# Design review: an antibody Fv against the rhodanese domain of yeast ubiquitin carboxyl-terminal hydrolase 4

The Fv covered a patch of largely hydrophobic strands, bordered by helices and charged loops, on the rhodanese domain of Saccharomyces cerevisiae ubiquitin carboxyl-terminal hydrolase 4.

Target: SQMEILLIDIRSRLEFNKSHIDTKNIICLEPISFKMSYSDHDLEKKSLITSPNSEIKMFQSRNLFKFIILYTDANEYNVKQQSVLLDILVNHSFEKPISDDFTKIFILESGFPGWLKSNYGSQV

Starting Fv: VH: QVQLQQWGAGLLKPSETLSLTCAVYGGSFSGYYWSWIRQPPGKGLEWIGEINHSGGALYNPSLKSRVTMSVDTSKNQFSLKVSSVTAADTAVYFCARADFYYHKMDVWGKGTTVTVSS VL: QSVLTQPPSASGTPGQRVSISCSGSSSNILLLNVWWYQQLPGTAPKLLIFGDTKRPSGVPDRFSGSKSGTSASLAISGLRSEDEADYYCAAADISLSALVFGTGTKVTVL

In silico complex, binder last:
Amino acid sequence: SQMEILLIDIRSRLEFNKSHIDTKNIICLEPISFKMSYSDHDLEKKSLITSPNSEIKMFQSRNLFKFIILYTDANEYNVKQQSVLLDILVNHSFEKPISDDFTKIFILESGFPGWLKSNYGSQV
Amino acid sequence: QVQLQQWGAGLLKPSETLSLTCAVYGGSFSGYYWSWIRQPPGKGLEWIGEINHSGGALYNPSLKSRVTMSVDTSKNQFSLKVSSVTAADTAVYFCARADFYYHKMDVWGKGTTVTVSS
Amino acid sequence: QSVLTQPPSASGTPGQRVSISCSGSSSNILLLNVWWYQQLPGTAPKLLIFGDTKRPSGVPDRFSGSKSGTSASLAISGLRSEDEADYYCAAADISLSALVFGTGTKVTVL
């Protein structure tokens, strides 16, 4: 159904716009836009600063998805920031925290490069 | 160190309700999913479902119509009921803790053997 | 019928490498994480691998997990007699909204 999966692509907006996993519910959160040192209000606001309205609405509805899947690429900074975002989401550091009722957070560990190499990677 | 102790009736007749309880010692009840898994004799593992400290539960869809889970946070206990049992419900039933990160089931009970007479 | 399929058995001599496959689909292994569990006879399962490739504290590095597309693999290097056990993969499944265990593999040390 429409509320099964939310993918969060943790690469630059430029790279996301060039190519990303082809799925219905996907957003981009740029790695440079979030730090643990921001306040809860500033953190969510800044994380979405480059996002179009459709992605903002999707992110704000994140607790309605059964699965949130994070992915990035092989860039060391982006991988570090993926871990930071995971910590932020799980520790409820955003102003509207992820619900721990049924929303599960997973990481596609092989990232976008692994997706491209798979049997499904031609569909970007 | 976190330990899970489980108990319940081990011998049932067809159509009865299976009821099992698992108690959590030495650790936090909140911040985890509390799971039930079963294993019929000589067969593989089957995930039954999980429940959080607020009572939110997720069930295996093949069993969902007969399964109910509950929590008692004052006692750090969670429970499983399986209604209308048949011989197919004969299994060892395990409780387990799944953490919030990566859903690791890293702590397990010792198992309770349940036999449904034919 | 099985969502995650494993070979029913695998064997090796001490010191050898044994690999166990776990075949899934786009509704599970492709996008969601894989776990591996070891079950010694008469005991509860023990977690070996989570997050496709990660080992919990206390699990020796001769156990390794990998994933490619809709398939995952557990490798046991430097096989020991105490590794004789049943091994299960597991994954979340999007279509079922549930966790699923694989069919299981009995590893025999010759």

Every structure and effect described here came from computational prediction, not measurement. Numbering is sequential along each chain, not by an antibody scheme. Each mutant was built from and compared with the reference, the best design up to that point.

## 1. Light-chain position 30

Swapping light-chain L to Y at position 30 left predicted binding about the same. The CDR-L1 leucine had rested against target W115 and Y120. In a shifted pose, tyrosine kept target W115 but traded Y120 for N119, apparently an even exchange. The starting Fv remained the reference.

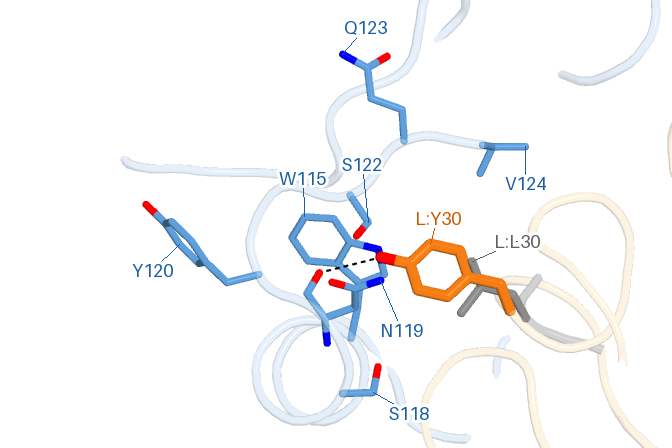
Light-chain L to Y at position 30 near target W115, N119 and Y120, with the old side chain gray, the new one orange and target residues blue. The close-ups each come from a single predicted structure, whose polar contacts are dashed; some don't hold up in repeat predictions, and the text doesn't count them.

## 2. Light-chain positions 30, 33 and 54

With light-chain L to M at position 30, N to L at 33 and K to Y at 54, predicted binding was much weaker. No reliable pose emerged. Light-chain N33 had hydrogen-bonded to the target I107 backbone, and light-chain K54 had formed a salt bridge with target E109, so losing polar partners may have contributed.

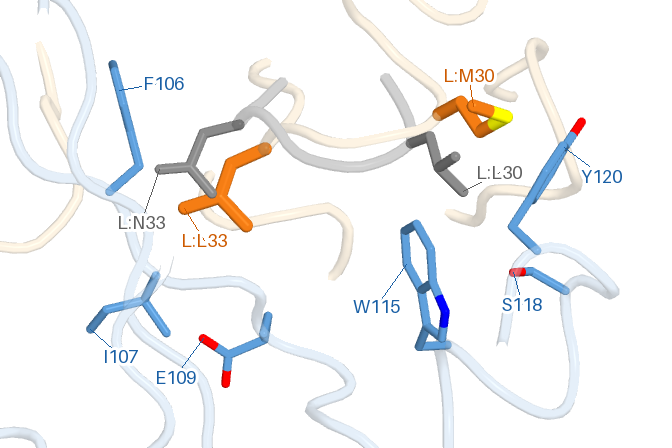
Light-chain L to M at position 30 and N to L at 33, near target F106, I107, W115 and Y120.

## 3. Heavy-chain position 102, light-chain 33 and 94

Heavy-chain Y to F at position 102, with light-chain N to G at 33 and I to L at 94, was computed to be roughly neutral. The first two swaps removed hydrogen bonds to target E109 and I107, while the CDR-L3 leucine reached beyond target I5 to F67 and I69. Gains and losses may have cancelled, and the reference stayed.

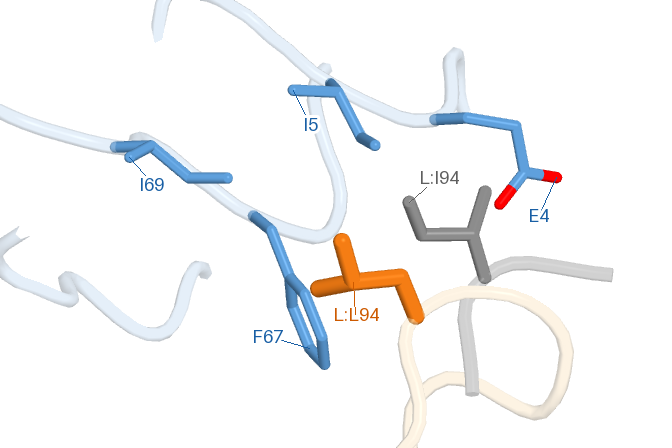
Light-chain I to L at position 94, beside target I5, F67 and I69.

## 4. Heavy-chain position 54, light-chain 26 and 93

Heavy-chain S to K at position 54, plus light-chain S to G at 26 and D to E at 93, was strongly disfavored by the calculation. The mutant could not be placed confidently. The original residues had made little or no target contact, so the contacts did not explain this result.

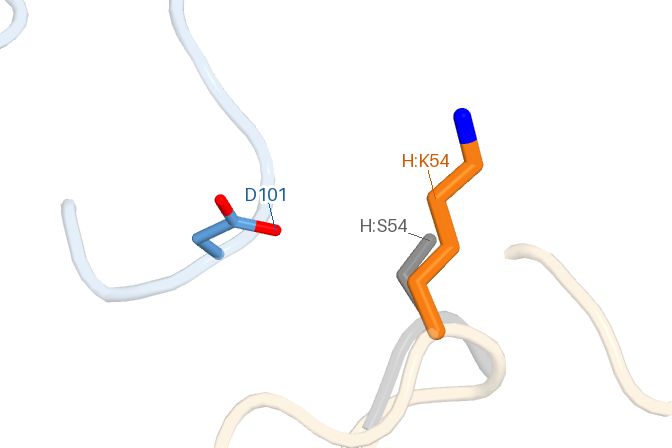
Heavy-chain S to K at position 54, overlaid on the reference pose near target D101.

## 5. Heavy-chain position 52, light-chain 32 and 92

After heavy-chain N to R at position 52 and light-chain L to A at 32 and A to W at 92, predicted affinity was much higher. The CDR-L3 tryptophan spanned target F67, K104 and F106, where alanine had reached only F106. The arginine lay against target D101 without the earlier hydrogen bond, and light-chain A32 kept target F106 but gave up I69.

A broad ring covering the strands was a plausible source of the gain, though no swap was tested alone. This mutant became the reference.

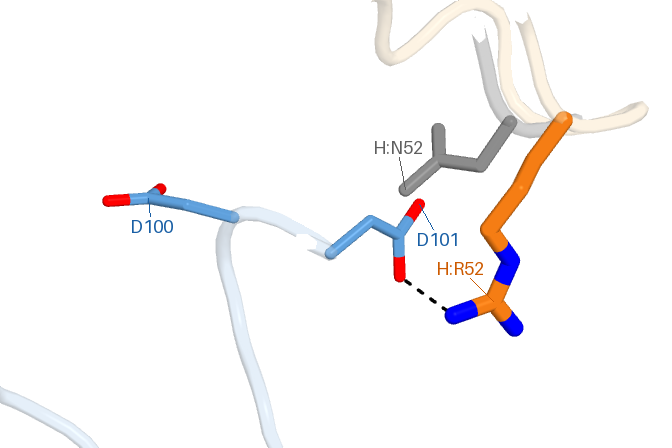
Heavy-chain N to R at position 52, with target D100 and D101.

## 6. Heavy-chain position 50

The lone swap of heavy-chain E to W at position 50 was predicted to destabilize the complex severely. It removed the CDR-H2 salt bridge to target K104 and left no dependable pose. Lost charge pairing, added bulk or both could have been responsible.

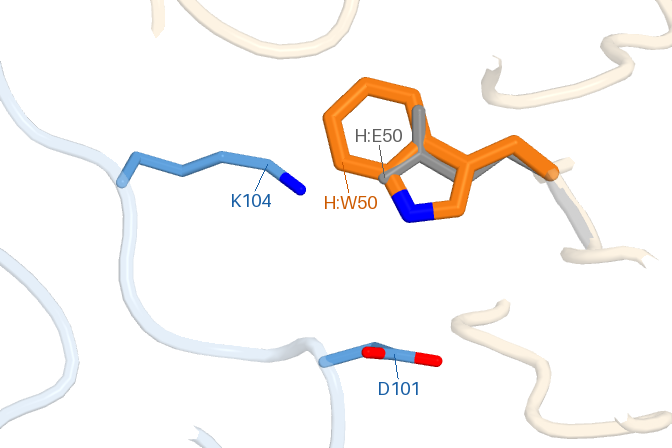
Heavy-chain E to W at position 50, overlaid on the reference pose near target D101 and K104.

## 7. Heavy-chain positions 50, 101 and 102, light-chain 31

Heavy-chain E to Q at position 50, Y to H at 101 and Y to V at 102, with light-chain L to V at 31, made predicted binding far weaker. The pose was uncertain. Neutral glutamine could not preserve the salt bridge to target K104. Histidine may also have poorly replaced heavy-chain Y101, which had covered target L86 and V90 and hydrogen-bonded to D87 and N91.

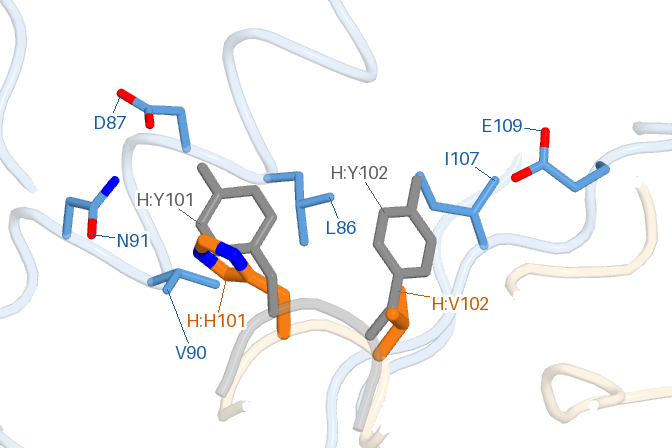
Heavy-chain Y to H at position 101 and Y to V at 102, overlaid on the reference pose near target L86, D87, V90 and N91.

## 8. Light-chain position 54

Light-chain K to H at position 54 left predicted affinity essentially unchanged. Histidine hydrogen-bonded to target E109, which lysine had only grazed in this reference, but heavy-chain Y101 lost contact with target V90. The swap was not kept.

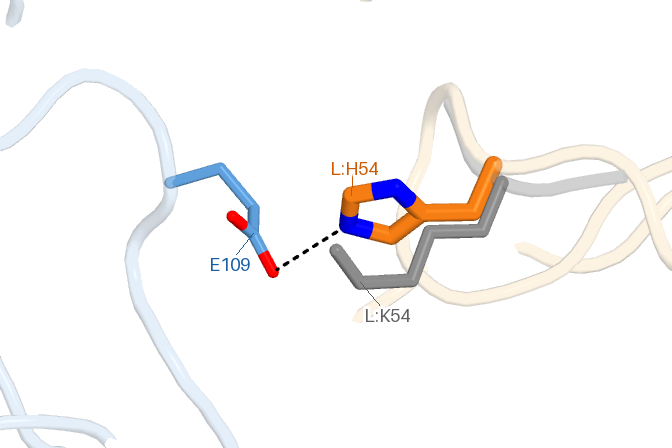
Light-chain K to H at position 54, beside target E109.

## 9. Heavy-chain positions 33 and 52, light-chain 92 and 97

Combining heavy-chain Y to F at position 33 and R to K at 52 with light-chain W to M at 92 and S to G at 97 was computed to be highly unfavorable. No trustworthy pose resulted. Possible causes included removing the tryptophan ring from the target strands and losing the serine's hydrogen bond to target K66.

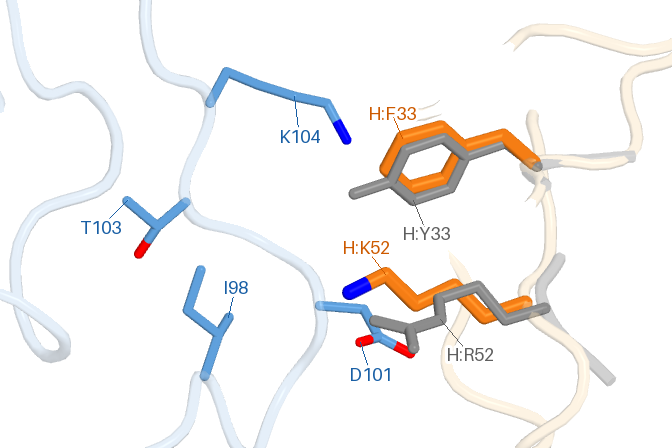
Heavy-chain R to K at position 52 and Y to F at 33, overlaid on the reference pose near target D101, T103 and K104.

## 10. Heavy-chain position 58, light-chain 30 and 92

For heavy-chain L to T at position 58, with light-chain L to F at 30 and W to Y at 92, predicted affinity was lower. Threonine lost the leucine's hold on target F102, whereas both new rings kept their predecessors' partners. Heavy-chain R52 also left target D101, and light-chain W35 left target F106, suggesting a looser interface.

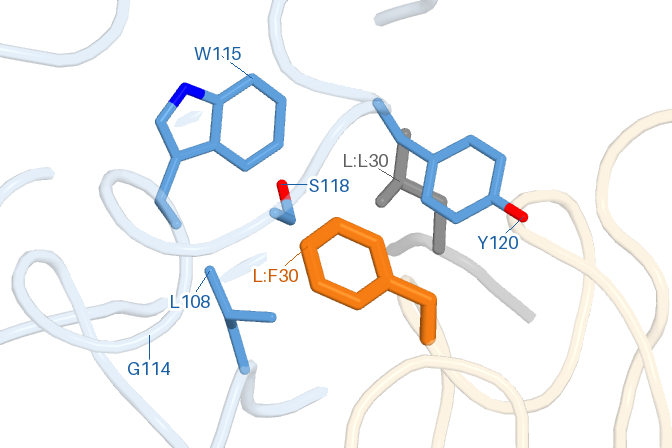
Light-chain L to F at position 30, near target W115, S118 and Y120.

## 11. Light-chain position 52

Light-chain D to R at position 52 was heavily disfavored by the calculation. The CDR-L2 aspartate had lightly brushed target I107 and E109. A positive charge might have seemed suited to that acidic neighbor, yet no convincing pose formed, perhaps because arginine was too long.

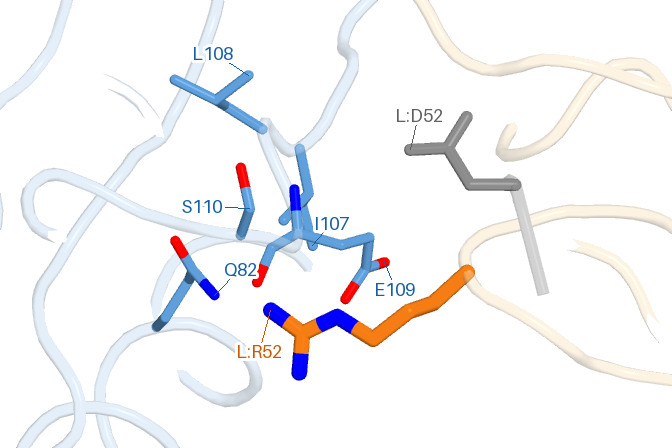
Light-chain D to R at position 52, overlaid on the reference pose near target I107, E109 and S110.

## 12. Heavy-chain position 50, light-chain 52 and 92

Heavy-chain E to W at position 50, together with light-chain D to Y at 52 and W to F at 92, weakened predicted binding. The pose moved, placing the new tryptophan on target F106 and the tyrosine on target E109 and S110. Target K104 lost both its salt bridge and its contact with light-chain residue 92. New heavy-chain bonds from R52 and S54 to target D100 may explain why the penalty was smaller than in mutant 6.

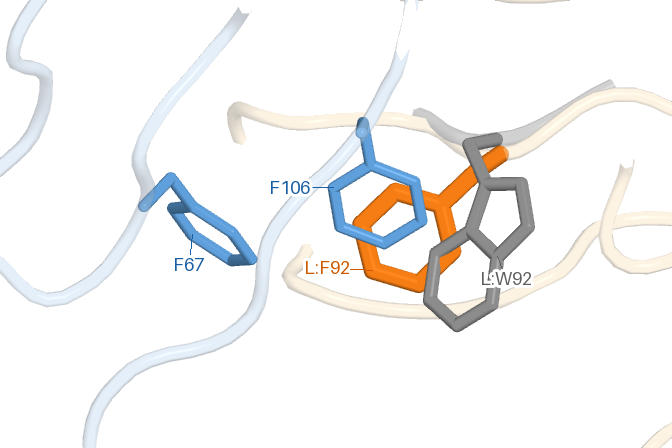
Light-chain W to F at position 92 near target F67 and F106, with the reference overlaid on the new pose.

## 13. Heavy-chain position 52, light-chain 30 and 51

Heavy-chain R to N at position 52, with light-chain L to G at 30 and G to D at 51, was predicted to destabilize the complex greatly. Glycine abandoned target W115 and Y120, and light-chain N33 lost its bond to the target I107 backbone. The new aspartate found no stable partner, while light-chain D52 came close to target E109, probably adding repulsion.

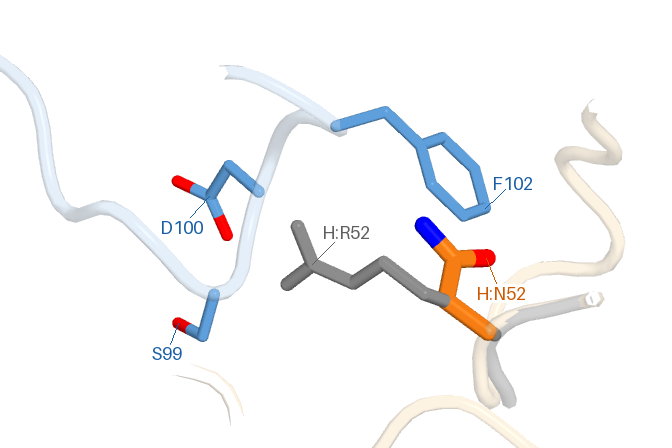
Heavy-chain R to N at position 52 near target D100 and F102, with the reference overlaid on the new pose.

## 14. Heavy-chain positions 50, 52 and 102

With heavy-chain E to I at position 50, R to K at 52 and Y to G at 102, predicted affinity was far lower. The pose was unresolved. Isoleucine could not pair with the charge of target K104, a likely cost, though inseparable from the other swaps.

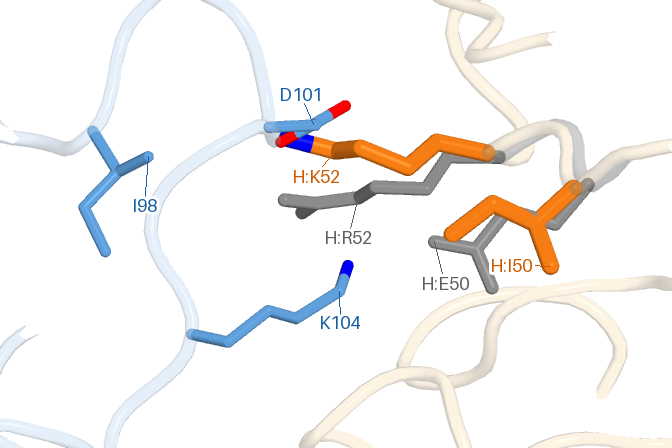
Heavy-chain R to K at position 52 and E to I at 50, overlaid on the reference pose near target D101 and K104.

## 15. Light-chain position 52

Swapping light-chain D to N at position 52 made predicted binding stronger. Asparagine only skimmed target E109 and S110, but light-chain N33 gained a hydrogen bond to the target E109 backbone, and heavy-chain R52 gained one to target N91. Some packing elsewhere was lost. Given the arginine result, the likely benefit was removing a negative charge without adding bulk. This mutant became the reference.

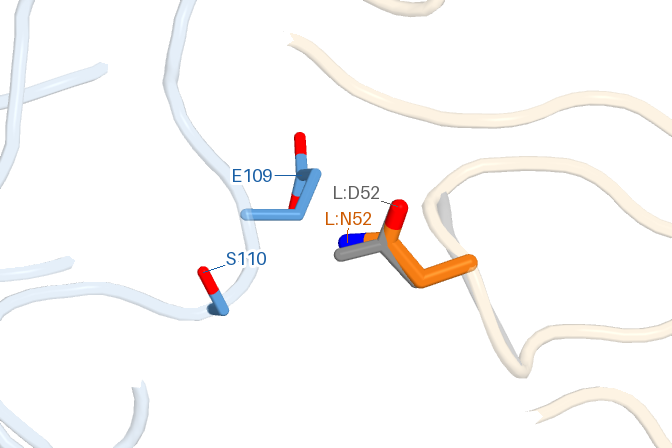
Light-chain D to N at position 52 near target E109 and S110, with the previous reference overlaid on the new pose.

## 16. Heavy-chain positions 100 and 103, light-chain 54 and 94

Heavy-chain F to I at position 100 and H to N at 103, with light-chain K to R at 54 and I to L at 94, were favored by the calculation. The CDR-H3 asparagine added a hydrogen bond to target K104. Leucine traded target E4 for the hydrophobic I69 and F106 while keeping I5 and F67. Arginine preserved a salt bridge to target E109, and isoleucine retained target V90 but released L86 and D87. No single swap could be credited, and all four entered the reference.

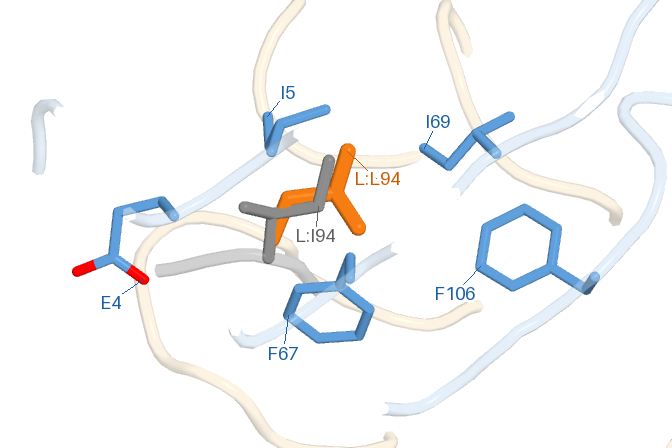
Light-chain I to L at position 94, among target I5, F67, I69 and F106.

## 17. Heavy-chain positions 56 and 58, light-chain 51 and 93

Heavy-chain G to I at position 56 and L to W at 58, plus light-chain G to W at 51 and D to I at 93, gave much weaker predicted binding. Both new heavy-chain residues met target F102, and light-chain W51 reached target I107 and E109. However, the pose shifted, separating heavy-chain N103 from target K104 and light-chain A32 from target F106. Bulk in place of glycines may have strained the loops.

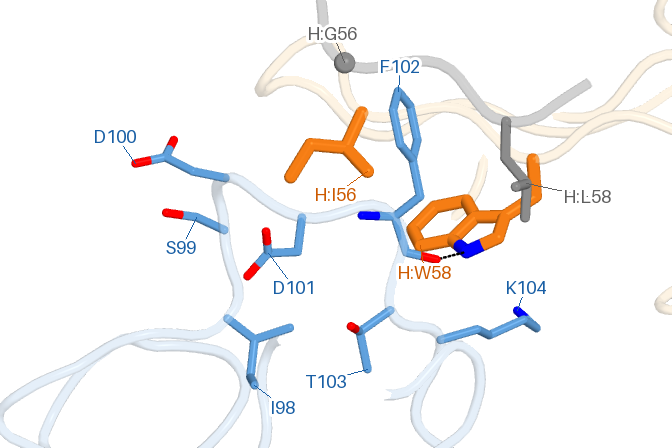
Heavy-chain L to W at position 58 and G to I at 56, near target F102, T103 and K104.

## What the predictions favored

Mutant 16 was the best design, with far stronger predicted binding than the start and a confidently modelled interface. It combined the swaps of mutants 5, 15 and 16.

Final Fv: VH: QVQLQQWGAGLLKPSETLSLTCAVYGGSFSGYYWSWIRQPPGKGLEWIGEIRHSGGALYNPSLKSRVTMSVDTSKNQFSLKVSSVTAADTAVYFCARADIYYNKMDVWGKGTTVTVSS VL: QSVLTQPPSASGTPGQRVSISCSGSSSNILLANVWWYQQLPGTAPKLLIFGNTRRPSGVPDRFSGSKSGTSASLAISGLRSEDEADYYCAAWDLSLSALVFGTGTKVTVL

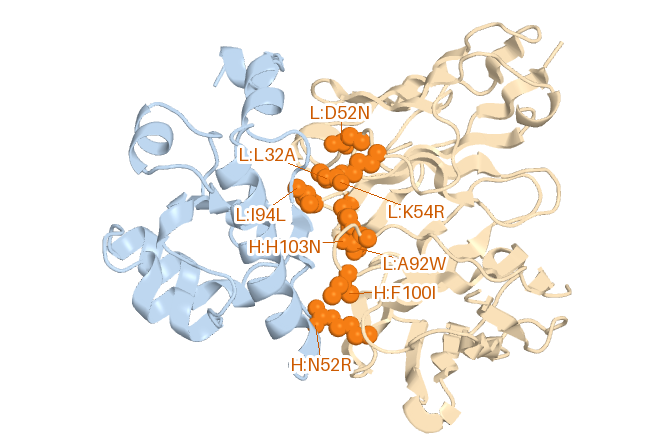
The final complex, with the target pale blue, the binder pale orange and side chains changed from the start as orange spheres.

The predictions favored hydrophobic cover over target I5, F67, I69 and F106, supplied by a large aromatic at light-chain 92 and leucine at light-chain 94, although both arrived with other swaps. Target K104 was best served by an acid at heavy-chain 50, supported by a hydrogen-bonding amide at heavy-chain 103. Near target E109, the preferred light-chain arrangement was small neutral amides at 33 and 52, with a basic or hydrogen-bonding residue at 54.

Around the rim, the favored design kept hydrophobic side chains at light-chain 30 for target W115 and Y120 and at heavy-chain 58 for target F102, plus heavy-chain Y101 for target L86 and D87. The calculation disfavored every mutant that replaced heavy-chain E50 or light-chain W92, put a large residue at light-chain 52, or substituted the glycine at light-chain 51.